# Designing a nanobody against a DUF4878 protein

The target is a DUF4878 domain-containing protein from Flavobacteriaceae, or possibly one domain of it.

Target sequence: MKKILIPLLSLLFVACSGQTTSSPAEVAETVVVSFYTQDNGTLQKHTTKVSYESFMTVQALLTAEEKKASEFKVLDERIDADVAWIKFTSSYSDAPETFKLVKQNGQWKVTEKDEGEKGPF

Starting nanobody: QLQLQESGPGLVKPSETLSLTCTVSGGSGITGSEKWSWIRQPPGKGLEWIGHIRYSGIAYYNPSLKNRVTISVDTSKNQFSLKLSSVTAADTAVYYCARIFLSDFYTYSRGQGTLVTVSS

Here is the predicted structure of the unmutated complex.
Amino acid sequence: MKKILIPLLSLLFVACSGQTTSSPAEVAETVVVSFYTQDNGTLQKHTTKVSYESFMTVQALLTAEEKKASEFKVLDERIDADVAWIKFTSSYSDAPETFKLVKQNGQWKVTEKDEGEKGPF
Amino acid sequence: QLQLQESGPGLVKPSETLSLTCTVSGGSGITGSEKWSWIRQPPGKGLEWIGHIRYSGIAYYNPSLKNRVTISVDTSKNQFSLKLSSVTAADTAVYYCARIFLSDFYTYSRGQGTLVTVSS
């Protein structure tokens, strides 16, 4: 009884990736989109605890009747160690806005600004 | 330092129009990155968002009030205003104007508030 063994082609096309983290710019876009679509699970994952709680207090105020695509664009970014600043535009605002981000446990998160803090731009 | 101040009558008769103006002083005045907002707090209740206006003149309203509310902006005077028509006793509240925007969500500025009483 002759068994023909067909060589199985290896399916190792999936690179063994170490965890890749979203960039500060990608996180900023994710926060804008998840905030205005009320995807609060995603929003919570990409914000510090304090900033998430603050977003929740204003979400109903800011998202009423906003259903359009975000049109998110980065205008400028500065990254220094575990702190980043992203200047961006979106369809939700008539002028540019700026996020502060911090890296927590290897992940970038939008964080609260100190009182009067304007960032590098 | 940015400052906001509400002005207008503190007493309004039922069925009439409540009219308030917010004057913005200091800082950069009315700019395009902020949502220039009206909020209110009825006695013994939480804050209720009325609406906001952007620098461009585009306004957004609380659906529960949208049939009675108009918000306008005069960027040359650094003012924005609220008109709420056909008022009843349920519209009695402390009214605040505020600067609110996403990127500075925790530190929004608001006025001291003005009590508007709807009474005969």

The site on the target combines hydrophobic helix residues (F35, Y36, F55, V58, L61, L62), a strand from E97 to K100, and polar loops around D94 and K113. Numbering is sequential along each chain and follows no antibody scheme. All structures and binding outcomes here are computed, not measured.

Trial 1. K35Y/T107L changes the binder's K35 in CDR1, which touches target L62 and hydrogen-bonds to the Y92 backbone, and T107 in CDR3, which has no stable contact. As a result, predicted affinity is lost against the reference, the best design so far, which remains the starting sequence. The variant cannot be placed reliably on the target. Losing the lysine's hydrogen bond may matter, but neither replacement is tested alone.

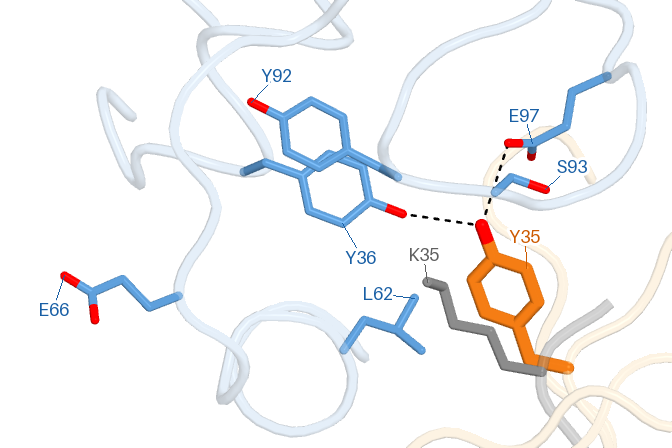
K35Y near target L62 and Y92, with the old side chain in gray, the new one in orange and target residues in blue. Each close-up shows one of several predicted models, with close polar atoms joined by dashes; the text counts only contacts that most of the models share.

Trial 2. R54K replaces a CDR2 arginine that forms a salt bridge with target D94 and hydrogen-bonds to the S91 and Y92 backbones. Predicted affinity is roughly retained, and the reference stays. Lysine only grazes Y92 and D94, and binder S56 loses a hydrogen bond to D94. A flexible, positive side chain may be enough beside this aspartate.

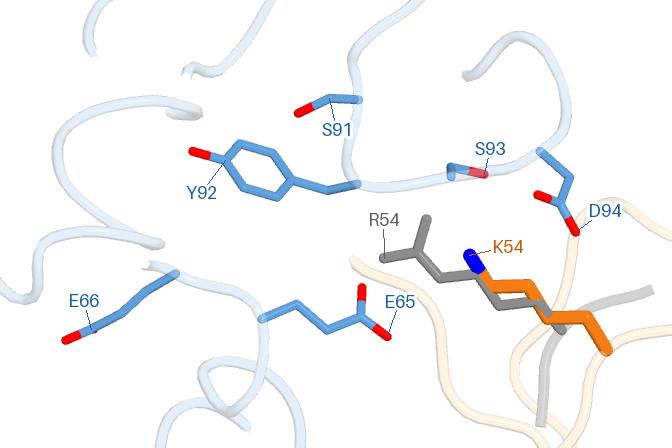
R54K beside target S91, Y92 and D94.

Trial 3. F105N changes a CDR3 phenylalanine resting on target S54 and F55. For predicted binding it is highly beneficial, and the variant becomes the reference. N105 lies against target E112 and K113, hydrogen-bonds to the K113 backbone, and bonds to S54 through its own backbone. Binder S37 also gains a hydrogen bond to the target's L61 backbone. A small amide probably suits this polar edge in this pose.

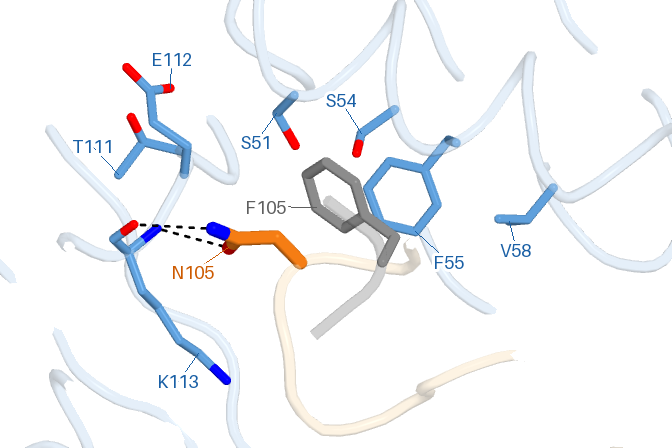
F105N among target S54, F55, E112 and K113.

Trial 4. F101R alters a CDR3 residue with no lasting target contact. The variant is predicted to perform worse than the reference and is dropped. Arginine finds no partner either, while binder S37 loses its bond to target L61 and binder L102 leaves target E97. The effect is probably indirect, through the shape of the loop.

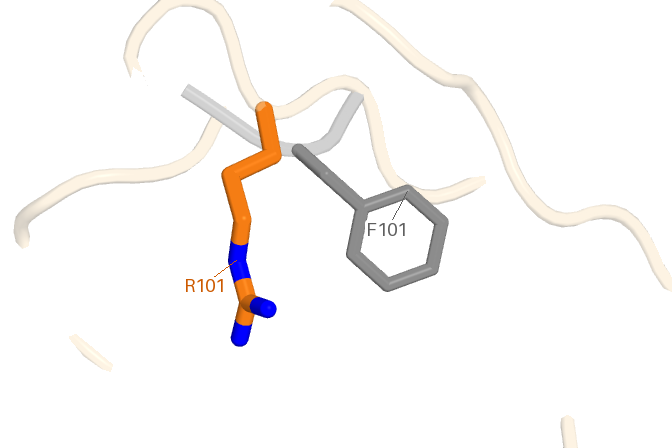
F101R, with no target residue close enough to draw.

Trial 5. S37T/I100T changes the CDR1 serine bonded to target L61 and a CDR3 isoleucine nestled against V58, L61 and L62. Much predicted affinity is lost, so the reference stands. T37 makes no stable contact, and T100 keeps V58 and L62 but loses L61. A smaller, more polar residue may cover this hydrophobic patch poorly, though the missing hydrogen bond could matter as much.

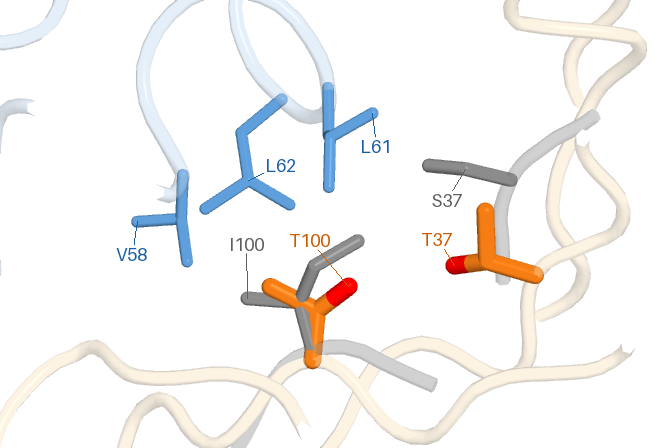
I100T and S37T beside target V58, L61 and L62.

Trial 6. Y60I/L102M replaces a CDR2 tyrosine that touches target T63 and hydrogen-bonds to K68, and a CDR3 leucine lying against E97. Predicted affinity improves, and both replacements enter the reference. I60 only brushes target A64, while M102 settles against F35 and Y36. Flexible methionine plausibly fits these aromatic rings well, but its share of the gain is unknown.

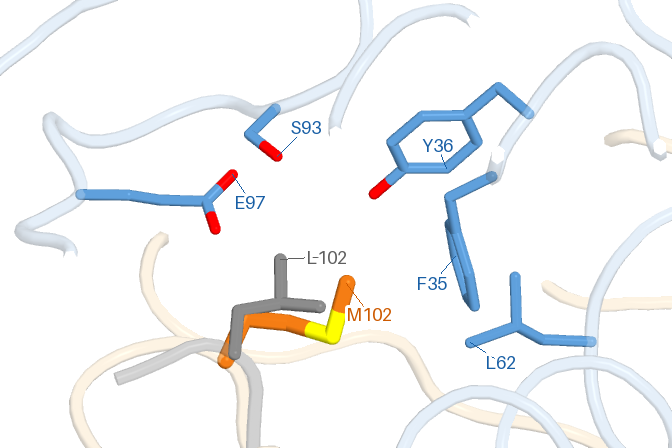
L102M near target F35, Y36 and E97.

Trial 7. G32H/S33L changes neighbors in CDR1: the glycine shares a backbone hydrogen bond with target A95, which the serine skims. The pair is harmful to predicted binding and is set aside. H32 rests on target D94 without that bond, and L33 still only skims A95. Glycine may be what lets the backbones approach closely.

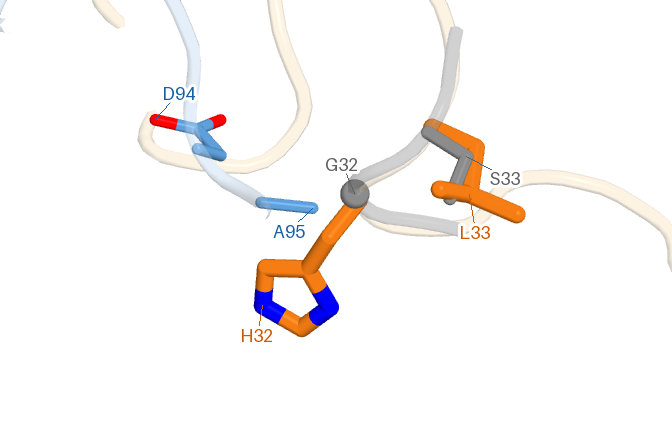
G32H and S33L beside target D94 and A95.

Trial 8. Y55I/M102I/N105F alters a CDR2 tyrosine whose backbone bonds to target D94, the methionine on F35 and Y36, and the asparagine on E112 and K113. The variant is predicted to perform far worse than the reference and is discarded. The binder shifts. I55 keeps its bond, but I102 and F105 make only glancing contact, and binder K35 and S37 lose hydrogen bonds. A loosened CDR3 is a likely cause.

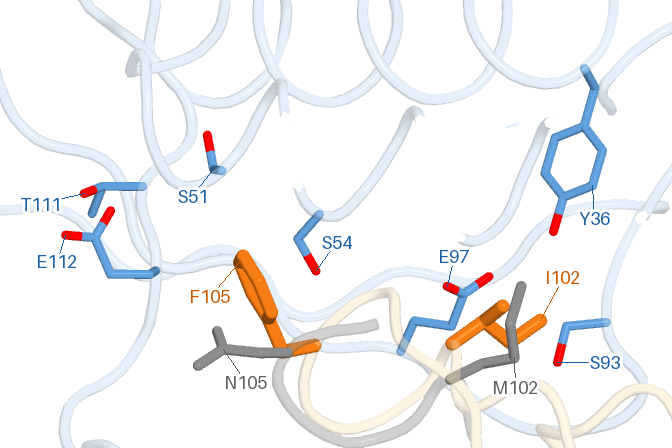
M102I and N105F near target Y36, S54 and E97.

Trial 9. Y108T shrinks a CDR3 tyrosine lying on target T57 and L61. The result is a large loss of predicted affinity, so tyrosine stays. Threonine has no lasting contact, and binder N105 loses its packing with target E112. The ring apparently provides the reach to cover this helix.

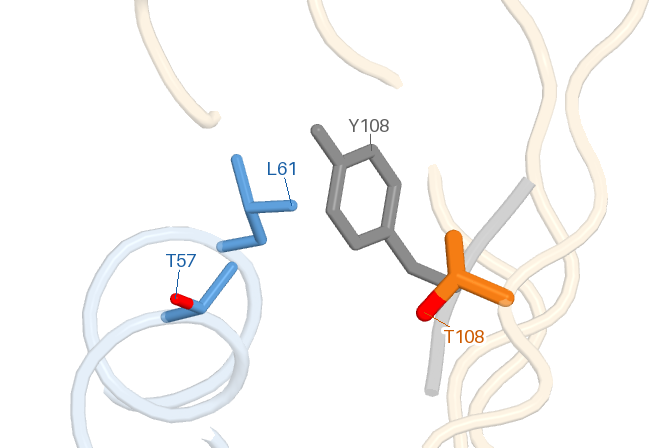
Y108T beside target T57 and L61.

Trial 10. F101R/S103Y/N105F reworks CDR3, where F101 has no stable partner, S103 grazes target K113, and N105 engages E112 and K113. Predicted affinity improves, and all three replacements are carried forward. In a shifted pose, Y103 fits among target F55, T98, F99, V110 and K113 and hydrogen-bonds to the K100 and T111 backbones. F105 meets target E115, and R101 brushes V58 and L62. Tyrosine's mix of ring and hydroxyl is the likeliest explanation, since F101R and phenylalanine at 105 were unfavorable earlier, but this trial does not isolate it.

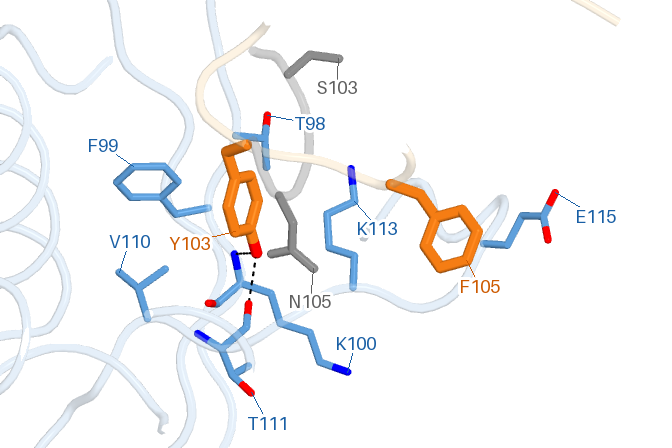
S103Y and N105F near target F99, V110, K113 and E115, with the old binder laid onto the new pose.

Trial 11. R54H replaces the CDR2 arginine, which now pairs with target D94 and bonds to the S91 and S93 backbones. It is very harmful to predicted binding and is not kept. No reliable pose emerges. Histidine is shorter and mostly neutral, so it probably lacks the reach and charge that lysine preserved.

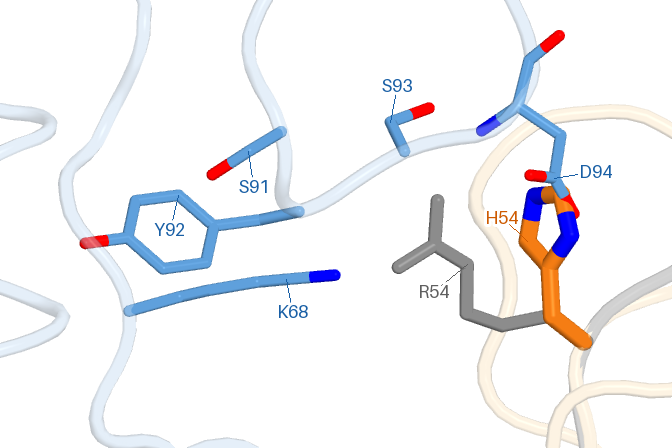
R54H near target S91, S93 and D94, with the variant laid onto the earlier design's pose.

Trial 12. R54L/I60P/Y108R changes the same arginine, the CDR2 isoleucine on target E65, and the CDR3 tyrosine on L61. The variant is predicted to perform far worse than the reference, which stands. The pose moves, L54 and P60 have no stable contacts, and R108 meets target E115 instead. Leucine cannot form the salt bridge, proline may strain the backbone, and the ring on L61 is gone, so each could contribute.

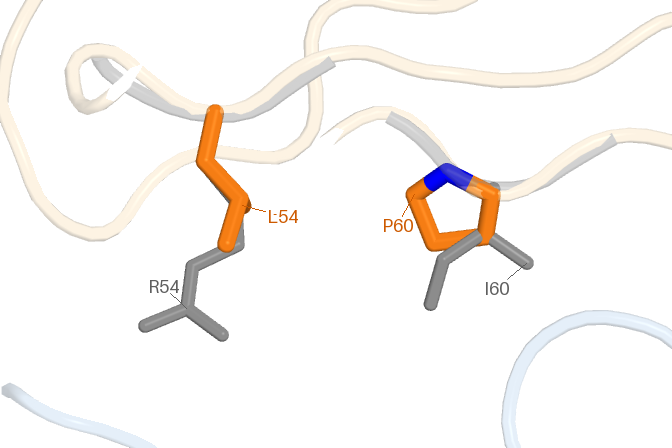
R54L and I60P, with the old binder laid onto the new pose and no target residue close enough to draw.

Trial 13. G32F replaces the CDR1 glycine, whose backbone now bonds to target S93 and D94. Predicted affinity falls sharply as a result, and glycine stays. F32 touches target A95, but the backbone bonds vanish, the binder shifts, and its Y103 leaves target F55, T98 and F99. Bulk here seems to disturb even distant parts of the interface.

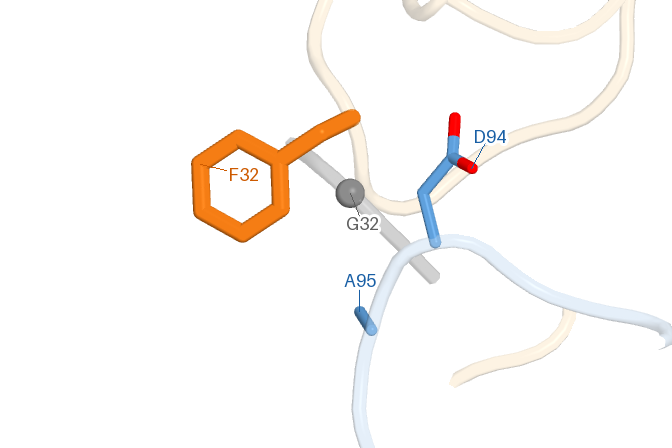
G32F beside target D94 and A95.

Trial 14. M102I/D104R/Y106M changes the CDR3 methionine among target F35, Y36, F55 and F99, an aspartate paired with K113, and a tyrosine on E115. Predicted affinity is greatly diminished, and the reference is unchanged. I102 loses Y36 and F99 while gaining L62, and M106 has no lasting contact. R104 pairs with target E97 but sits near the like-charged K113, and binder Y103 loses part of its hold. Repulsion and poorer packing may both be responsible.

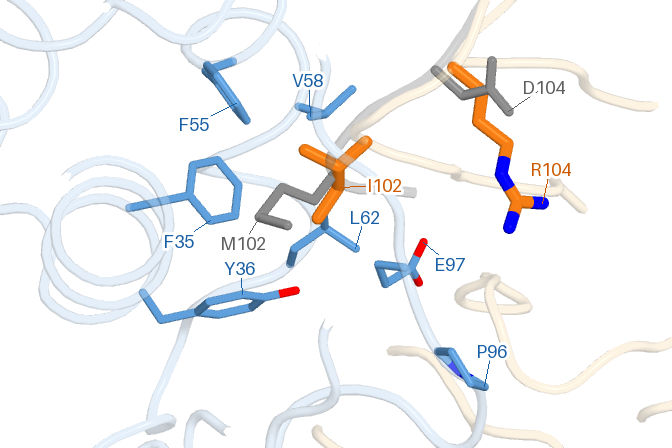
M102I and D104R near target F35, F55, L62 and E97.

Trial 15. S56T/Y103A replaces a CDR2 serine hydrogen-bonded to target D94 and the CDR3 tyrosine lodged among F55, F99 and V110. The pair is very harmful to predicted binding and is dropped. The pose shifts and T56 loses D94. A103 touches target F88, E97 and F99 and makes backbone hydrogen bonds, but no longer reaches F55 or V110. Both the missing ring and the lost D94 bonds probably count.

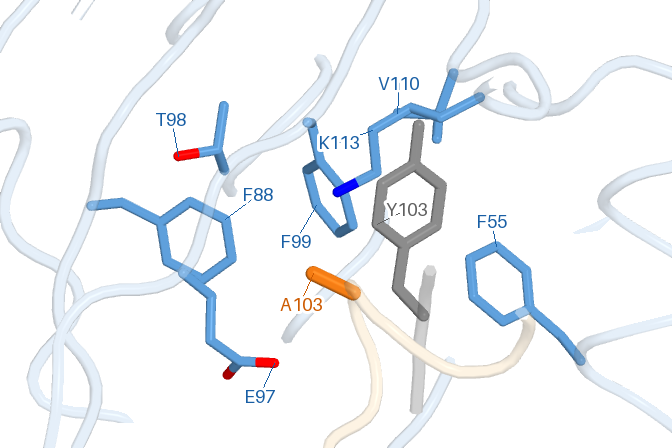
Y103A among target F55, F88, F99 and V110.

The best design overall comes from trial 10 and is predicted to bind far better than the start, with a confidently modeled interface. It carries Y60I/F101R/L102M/S103Y, with position 105 back at its original phenylalanine.

Final nanobody: QLQLQESGPGLVKPSETLSLTCTVSGGSGITGSEKWSWIRQPPGKGLEWIGHIRYSGIAIYNPSLKNRVTISVDTSKNQFSLKLSSVTAADTAVYYCARIRMYDFYTYSRGQGTLVTVSS

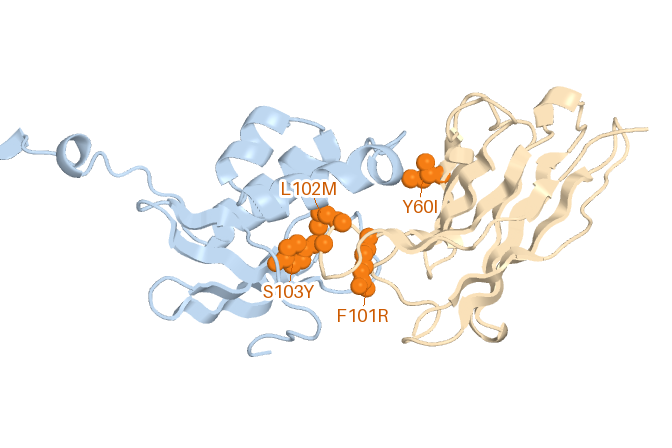
The final complex, with the target in pale blue, the binder in pale orange and side chains that differ from the start as orange spheres.

The predictions favor a CDR3 that covers the target's hydrophobic surface: isoleucine at 100 against V58, L61 and L62, methionine at 102 among the aromatics, tyrosine at 103 reaching the strands, and tyrosine at 108 over L61. Of these, only 108 is tested alone. Aspartate at 104 complements target K113, while the preference at 105 seems to depend on its neighbors and the pose.

At the target's D94 loop, they favor a binder with glycine at 32 and a long, positive side chain at 54, supported by hydrogen bonds from K35 and S56. They argue against bulk at 32, histidine at 54 and a short residue at 108. Less certainly, since these come only in combinations, they also disfavor leucine at 54, threonine at 100, isoleucine at 102, alanine at 103 and a positive charge at 104.